The target was a Pseudomonas protein containing a DUF6957 domain. Its site was largely helical, with adjoining loops and a short stretch of strand, and mixed hydrophobic patches with acidic side chains. Every structure and outcome described here was computed, and none rests on a binding measurement.

Target sequence: MKKSNVTDTELLGDLFYGAAHIVGGSRLADDELISVASDTFKERHFCVVRHWMLLDVLPPPSIEQDIKAQGLETTILFAQLMVFDSQNKHRPGESVLSGYQRDLDGCIFESKDTLYILAGRGARKHVSVPAVAALHEYLLGLVK

Starting antibody Fv: VH: QITLKESGPTLVKPTQTLTLTCTFSGFSDKFSIVDVSWIRQPPGKALEWLASIWPEDIKFYNPSLKSRLTVTKDTSKNQVVLTMTNMDPVDTATYYCARSLVGLFFYWGQGTLVTVSS VL: DIQMTQSPSSLSTSVGDRVTITCRASQDLLKYLAWYQQKPGKAPKLLIYDANKLASGVASRFSGSGSGTDFTFTISSLQPEDVATYFCQQIWDISLTFGQGTKLEIK

Folding the sequences together gives this model.
Amino acid sequence: MKKSNVTDTELLGDLFYGAAHIVGGSRLADDELISVASDTFKERHFCVVRHWMLLDVLPPPSIEQDIKAQGLETTILFAQLMVFDSQNKHRPGESVLSGYQRDLDGCIFESKDTLYILAGRGARKHVSVPAVAALHEYLLGLVK
Amino acid sequence: QITLKESGPTLVKPTQTLTLTCTFSGFSDKFSIVDVSWIRQPPGKALEWLASIWPEDIKFYNPSLKSRLTVTKDTSKNQVVLTMTNMDPVDTATYYCARSLVGLFFYWGQGTLVTVSS
Amino acid sequence: DIQMTQSPSSLSTSVGDRVTITCRASQDLLKYLAWYQQKPGKAPKLLIYDANKLASGVASRFSGSGSGTDFTFTISSLQPEDVATYFCQQIWDISLTFGQGTKLEIK
């Protein structure tokens, strides 16, 4: 049987090209962002990213409550362009998916272990669980 | 393509601690949004969820088994490890690891049969 | 824990027949229910999520319906390769639970 997946294509099409809210990030240049972040966050893991999207994952309400009990929200960050990684876990130019949001303050998205400085404009939208799964599989295909 | 493989002992004596390792390919720190879960299936019986580990070491355990279970992740080795203490013959089952997102299981390992007997 | 009860526990029917399996939850799940197929000796495969949405690559003869506490899984025309155990799973609560399964055989 052909493994072609029209449903995954539709999910990815909506994710990349569908309606989304425009969200502002930092207007500072990358070198300024890296410098300020290095002084501010010191030994904490931080990344500077561009071409980013905040994805509000839509879980069942009971599961959402369990996530919030861990101090998290069901929002994740997708960024197409890693500019800088303070611990060199990502190379510049790579795409990234974050863990779940602990906090979002101004242009700083915080997961449990990592701070993401959101450079330039980005977007925010609601996504389904299968849409995130499709995105993850798509991104893994690019790495190969 | 994401793949998962369970490894560990196939025979365990009562009261021993079981340690199982799930090794996966296609994992990347930059794409570590999906969860890894352990599920078991006694012969001829229903699946039973054991534990899940989410990105950044967020953990959930089956409440009825929580005191016996520990799940950990080693991202440098692409491994998730389950330990289950005080094994009993009723724990004889096929143990699966699976990659999931918010409780929905997209990718399963082959499973490994663990027999608990004297 | 949310209890999941399937009916029937086993079913033997002919190629081409319509198959119906039901799943009942001990509390309201809205639409947060999945159906899996497990062929003998294999790991489960996701068929349906959100009660009625087909997973990628799943044949259109499979369908699901229902909400709340009562859910139905249907195979419109049974094929030989559909011999398997089918079970539901609630994804409402993080303490995930599964139905006991329905073993489907060809007469």
């Amino acid at each position: 049987m052909k493994k072609s997946n029209v449903t995954d294509t539709e999910l990815l099409g909506d994710l990349f090209y569908g309606a989304a809210h425009i969200v502002g990030g930092s207007r500072l240049a990358d070198d300024e962002l890296i410098s300020v972040a290095s002084d501010t966050f010191k030994e904490r893991h931080f990344c500077v990213v561009r071409h980013w999207m905040l994805l509000d994952v839509l879980p069942p309400p009971s599961i959402e409550q369990d996530i919030k009990a861990q101090g998290l929200e069901t929002t994740i960050l997708f960024a197409q362009l890693m500019v800088f990684d303070s611990q060199n876990k990502h190379r510049p130019g790579e795409s990234v998916l974050s863990g779940y949001q602990r906090d979002l303050d101004g242009c700083i998205f915080e997961s449990k272990d990592t701070l993401y400085i959101l450079a330039g404009r980005g977007a925010r939208k609601h996504v389904s669980v299968p849409a995130v799964a499709a995105l993850h599989e798509y991104l893994l295909g690019l790495v190969k | 393509q994401i793949t998962l493989k369970e490894s560990g002992p196939t025979l365990v004596k009562p009261t021993q601690t079981l340690t199982l390792t799930c090794t996966f390919s296609g994992f990347s720190d930059k794409f570590s949004i999906v969860d890894v879960s352990w599920i078991r299936q006694p012969p001829g019986k229903a699946l039973e969820w054991l534990a899940s580990i989410w990105p950044e070491d967020i953990k959930f355990y089956n409440p009825s088994l929580k005191s016996r279970l520990t799940v950990t992740k080693d991202t440098s080795k692409n491994q998730v490890v389950l330990t289950m203490t005080n094994m009993d013959p009723v724990d004889t089952a096929t143990y699966y690891c699976a990659r999931s997102l918010v409780g929905l299981f997209f990718y399963w390992g082959q499973g490994t049969l663990v027999t608990v007997s004297s | 824990d949310i209890q999941m009860t399937q009916s029937p526990s086993s079913l033997s029917t002919s190629v081409g027949d319509r198959v119906t399996i039901t799943c009942r939850a001990s509390q309201d799940l809205l639409k947060y229910l999945a159906w899996y197929q497990q062929k003998p000796g294999k790991a489960p495969k996701l068929l349906i999520y959100d009660a009625n949405k087909l997973a990628s690559g799943v044949a259109s003869r499979f369908s699901g319906s229902g909400s709340g506490t009562d859910f139905t899984f249907t195979i419109s025309s049974l094929q030989p390769e559909d011999v398997a155990t089918y079970f539901c799973q609630q994804i409402w609560d993080i303490s995930l639970t599964f139905g006991q399964g329905t073993k489907l055989e060809i007469k």

Numbering runs sequentially along each chain. Antibody residues are marked heavy or light, and all others belong to the target.

The first candidate changed heavy glutamate 56 to tyrosine in CDR-H2, and predicted affinity decreased sharply. The glutamate had hydrogen-bonded to Ser111 and to the backbone of Lys112 and Asp113, despite the nearby negative charge of Asp113. The tyrosine reached Leu72, Gly99 and Tyr100 but gave up the bonds to Ser111 and Asp113, while heavy Trp54 came away from Tyr100. The extra packing apparently could not replace that polar network.

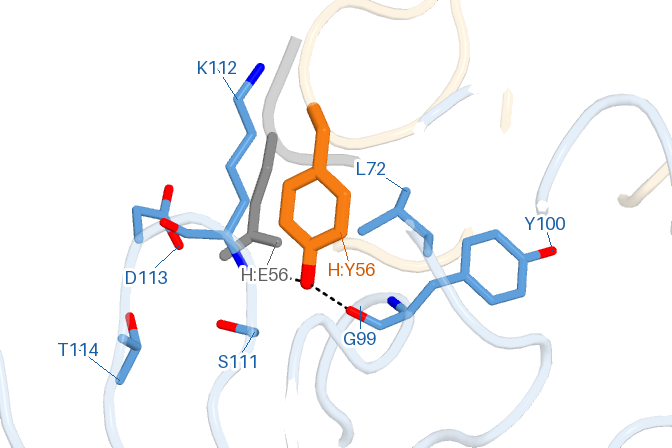
Heavy glutamate 56 (gray) to tyrosine (orange), with target residues including Tyr100, Ser111, Lys112 and Asp113 in blue. Only one of the repeated predictions is pictured each time, with dashes for its possible hydrogen bonds; the text follows the consensus of the predictions, so the two can differ.

Changing light isoleucine 94 to asparagine in CDR-L3 gave a large predicted loss. The isoleucine had rested against Asp66, whereas the asparagine could not be placed reliably. Losing a nonpolar surface may have mattered, but the explanation remained uncertain.

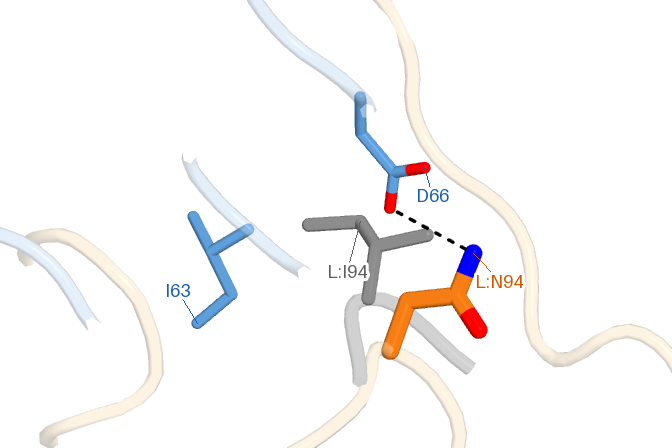
Light isoleucine 94 to asparagine, beside target Ile63 and Asp66.

The substitution of heavy aspartate 35 to phenylalanine in CDR-H1 was predicted to impair binding. The aspartate had made no consistent target contact, and the ring now met Tyr100 and His136. Other contacts appeared too, although heavy Glu56 stopped packing against Ser111. These changes did not readily explain the loss.

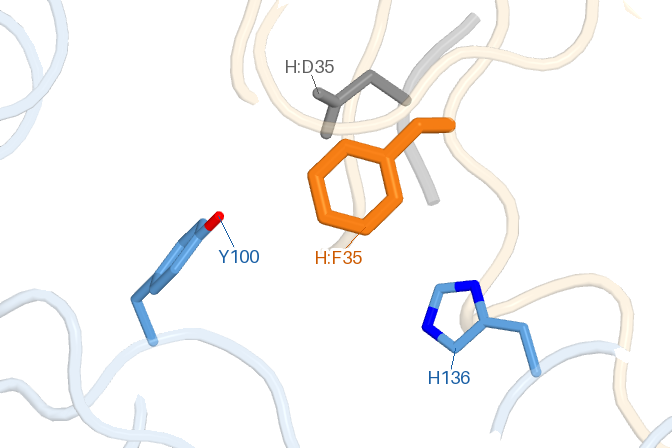
Heavy aspartate 35 to phenylalanine, with target Tyr100 and His136.

Next came heavy aspartate 57 to tryptophan in CDR-H2, with a steep decrease in predicted affinity. The aspartate had only grazed Lys112, and the tryptophan's position was poorly defined. Perhaps the small polar residue supported the loop's shape. The starting design remained the baseline.

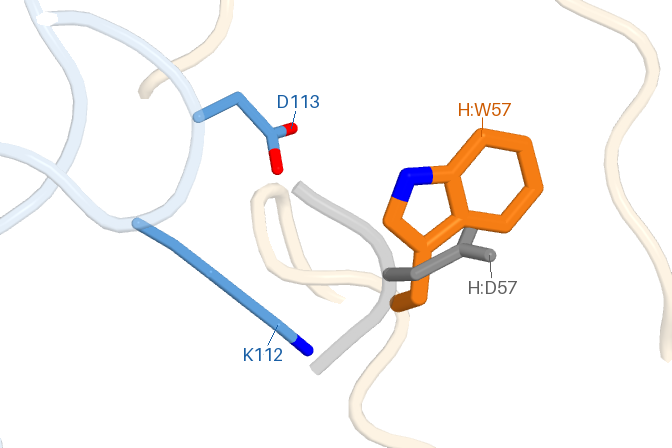
Heavy aspartate 57 to tryptophan, near target Lys112 and Asp113.

One candidate combined heavy valine 102 to leucine in CDR-H3 with light tryptophan 92 to glutamate in CDR-L3, and predicted affinity increased. The valine had touched Pro59, Ile63 and Val129; the longer leucine kept Val129 and reached Val57 and Thr74. At light 92, packing against Pro61 and Ser62 and a backbone bond to Ile63 gave way to a hydrogen bond to Ser62. Heavy Ile33 and heavy Arg99 also picked up His136. This comparison alone could not divide the credit, and both substitutions entered the baseline.

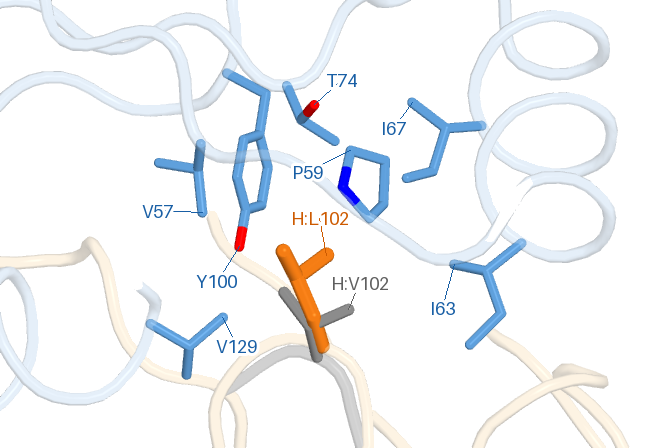
Heavy valine 102 to leucine, among target Val57, Pro59, Ile63, Thr74 and Val129.

Pairing heavy phenylalanine 31 to glycine in CDR-H1 with heavy isoleucine 58 to leucine in CDR-H2 left predicted affinity about level. Glycine shed the ring's contacts with Val96, Leu97, Leu139, Leu140 and Val143. The leucine retained Gln70 and Leu72 but lost Lys112. The ring may have contributed less than its broad footprint suggested, though the two substitutions could have offset each other. Neither was kept.

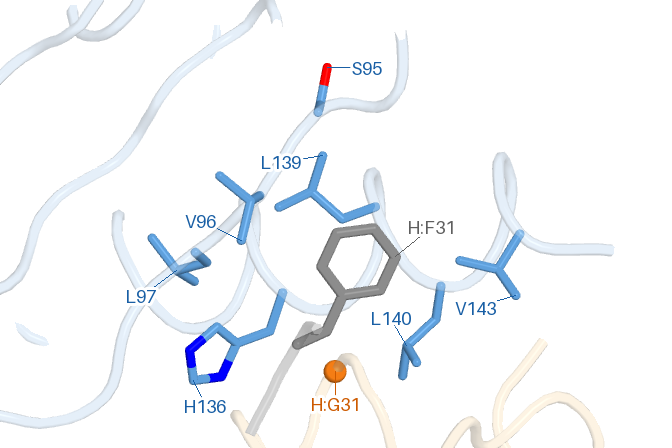
Heavy phenylalanine 31 to glycine, with target Val96, Leu97, Leu139, Leu140 and Val143.

A change of heavy proline 55 to tryptophan in CDR-H2 produced a predicted loss. The proline had sat against Tyr100, while the tryptophan found no lasting contact, and neighboring heavy Glu56 lost its packing against Ser111. The compact, rigid proline probably both fitted this surface and helped position the loop.

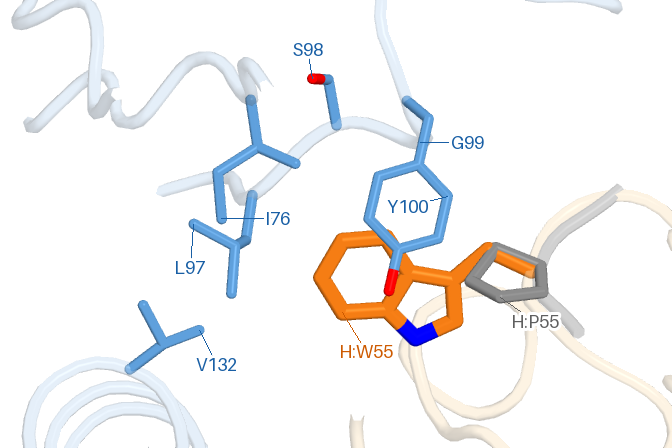
Heavy proline 55 to tryptophan, near target Leu97, Gly99 and Tyr100.

Taking heavy lysine 30 to leucine in CDR-H1 made little difference to predicted binding. The lysine had touched His90 and formed a salt bridge with Glu94. The leucine lay against Leu139 and Leu140 instead, while heavy Phe31 lost part of its packing. The exchange of charge pairing for hydrophobic contact seemed roughly even, and the lysine stayed.

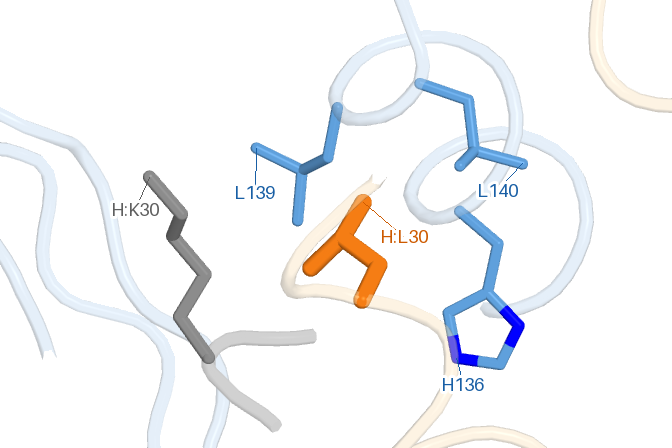
Heavy lysine 30 to leucine, with the old binder superposed on the new pose, beside target His136, Leu139 and Leu140.

Reverting light glutamate 92 to tryptophan left predicted affinity essentially unchanged. The ring covered Pro60, Pro61 and Ser62 in place of the hydrogen bond to Ser62, and light Leu30 lost touch with Pro61. Since either residue served here, the earlier paired gain most likely came from heavy Leu102. The baseline kept the glutamate.

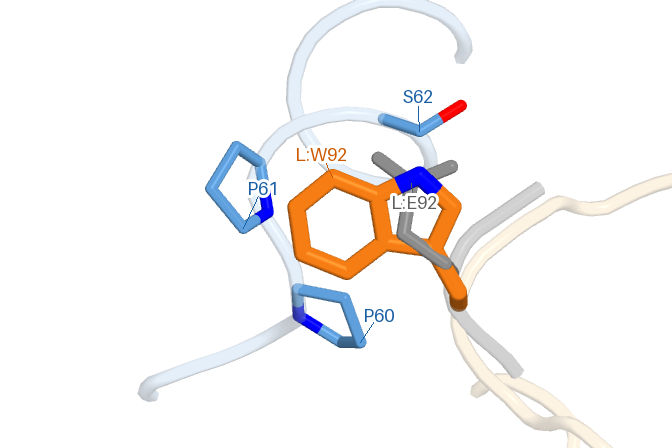
Light glutamate 92 to tryptophan, with target Pro60, Pro61 and Ser62.

The substitution of heavy aspartate 29 to serine in CDR-H1 was predicted to improve binding. Neither side chain held a steady contact with the target, and the small shifts elsewhere, including a bond from light Glu92 to the Ser62 backbone, offered no clear cause. Removing a negative charge from a loop near Glu94 may have helped. The serine was carried forward.

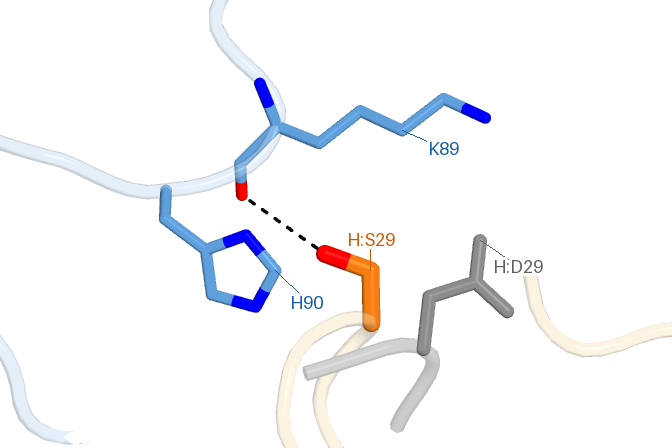
Heavy aspartate 29 to serine, with target Lys89 and His90.

In CDR-H3, heavy leucine 101 to valine brought a predicted gain. The leucine had packed against Val129 and Val132, and the valine kept both while adding Ala133. Its shorter, beta-branched side chain plausibly sat more snugly against this helix. Farther away, heavy Ser28 gained Leu140, and heavy Lys30 left His90 for Leu139 and the Ser95 backbone. This candidate became the baseline.

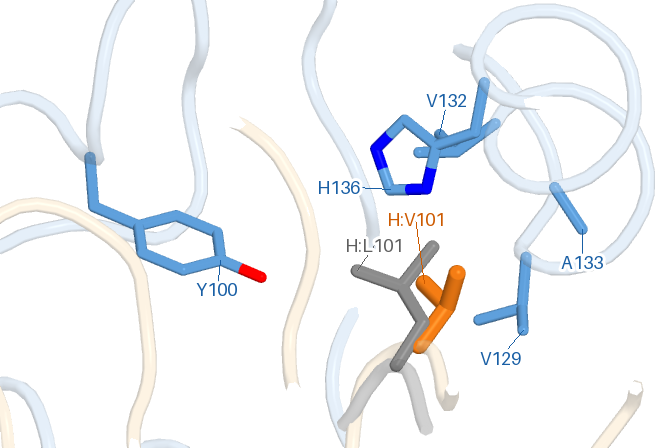
Heavy leucine 101 to valine, beside target Val129, Val132 and Ala133.

Changing light serine 56 to arginine in CDR-L2 had no appreciable effect on predicted affinity. The serine had only brushed the stretch from Asn5 to Asp8, whereas the arginine lay along Thr7 and formed a salt bridge with Asp8. The cost of desolvating and ordering a long charged side chain may have cancelled the benefit, and the serine was retained.

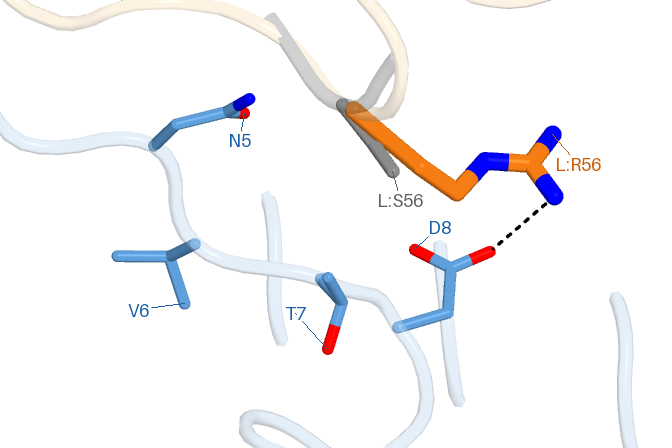
Light serine 56 to arginine, alongside target Asn5, Val6, Thr7 and Asp8.

With heavy lysine 30 to arginine, predicted binding held steady. The arginine kept the contacts with Leu139 and the Ser95 backbone, but traded the Glu94 salt bridge for a hydrogen bond to the Ser95 side chain. Like the leucine tried here, it suggested that the bridge was replaceable. The baseline was unchanged.

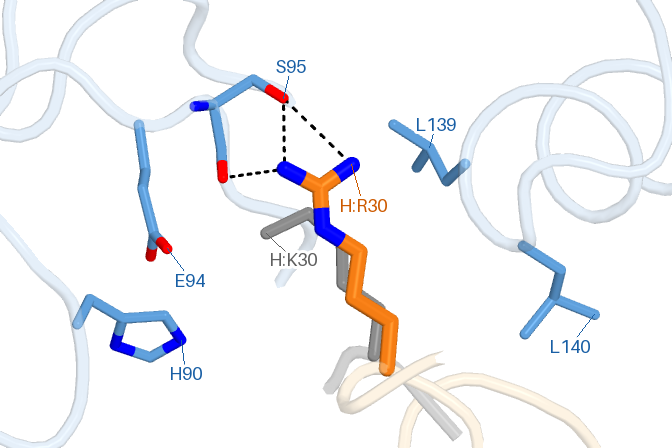
Heavy lysine 30 to arginine, with target Glu94, Ser95 and Leu139.

The substitution of heavy phenylalanine 60 to threonine in CDR-H2 was predicted to impair binding severely. The ring had only skimmed Asp66 and Gln70, and the threonine made no stable contact. Heavy Val34 also lost its packing against His136, as did heavy Glu56 against Ser111. So little direct contact hardly accounted for the loss; the ring may have braced the surrounding antibody loops.

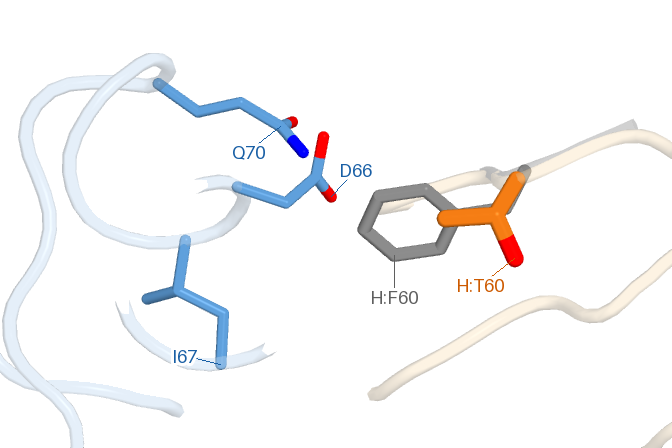
Heavy phenylalanine 60 to threonine, near target Asp66, Ile67 and Gln70.

The best design carried heavy aspartate 29 to serine, heavy leucine 101 to valine, heavy valine 102 to leucine and light tryptophan 92 to glutamate. It showed a large predicted gain over the start, and its interface was modelled with confidence.

Final design: VH: QITLKESGPTLVKPTQTLTLTCTFSGFSSKFSIVDVSWIRQPPGKALEWLASIWPEDIKFYNPSLKSRLTVTKDTSKNQVVLTMTNMDPVDTATYYCARSVLGLFFYWGQGTLVTVSS VL: DIQMTQSPSSLSTSVGDRVTITCRASQDLLKYLAWYQQKPGKAPKLLIYDANKLASGVASRFSGSGSGTDFTFTISSLQPEDVATYFCQQIEDISLTFGQGTKLEIK

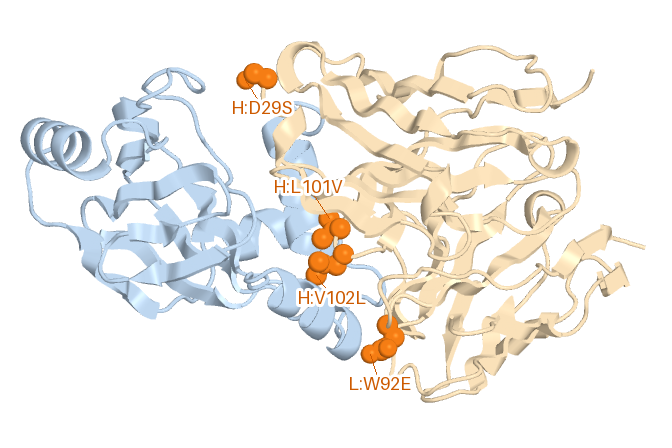
The final complex, with the target in pale blue, the antibody in pale orange and the side chains that differ from the start as orange spheres.

Overall, the predictions favored closely fitted aliphatic side chains in CDR-H3: valine at heavy 101 against Val129, Val132 and Ala133, and leucine at heavy 102, which ended up against Val57 and Pro59. They also preferred serine over aspartate at heavy 29. In CDR-H2, they favored glutamate at heavy 56, hydrogen-bonded along Ser111 to Asp113, together with proline at heavy 55, aspartate at heavy 57 and phenylalanine at heavy 60. Light 94 fared better as a hydrophobic isoleucine beside Ile63 and Asp66. Heavy Trp54, heavy Phe106 and light Tyr32 supplied aromatic packing, and heavy Arg99 paired with Glu137, though none of these was varied.

Heavy 30, light 56 and light 92 tolerated the alternatives tried. The predictions argued against bulky aromatics at heavy 35 and heavy 55 to 57, and against small polar replacements at heavy 60 and light 94, even where the original residue hardly touched the target.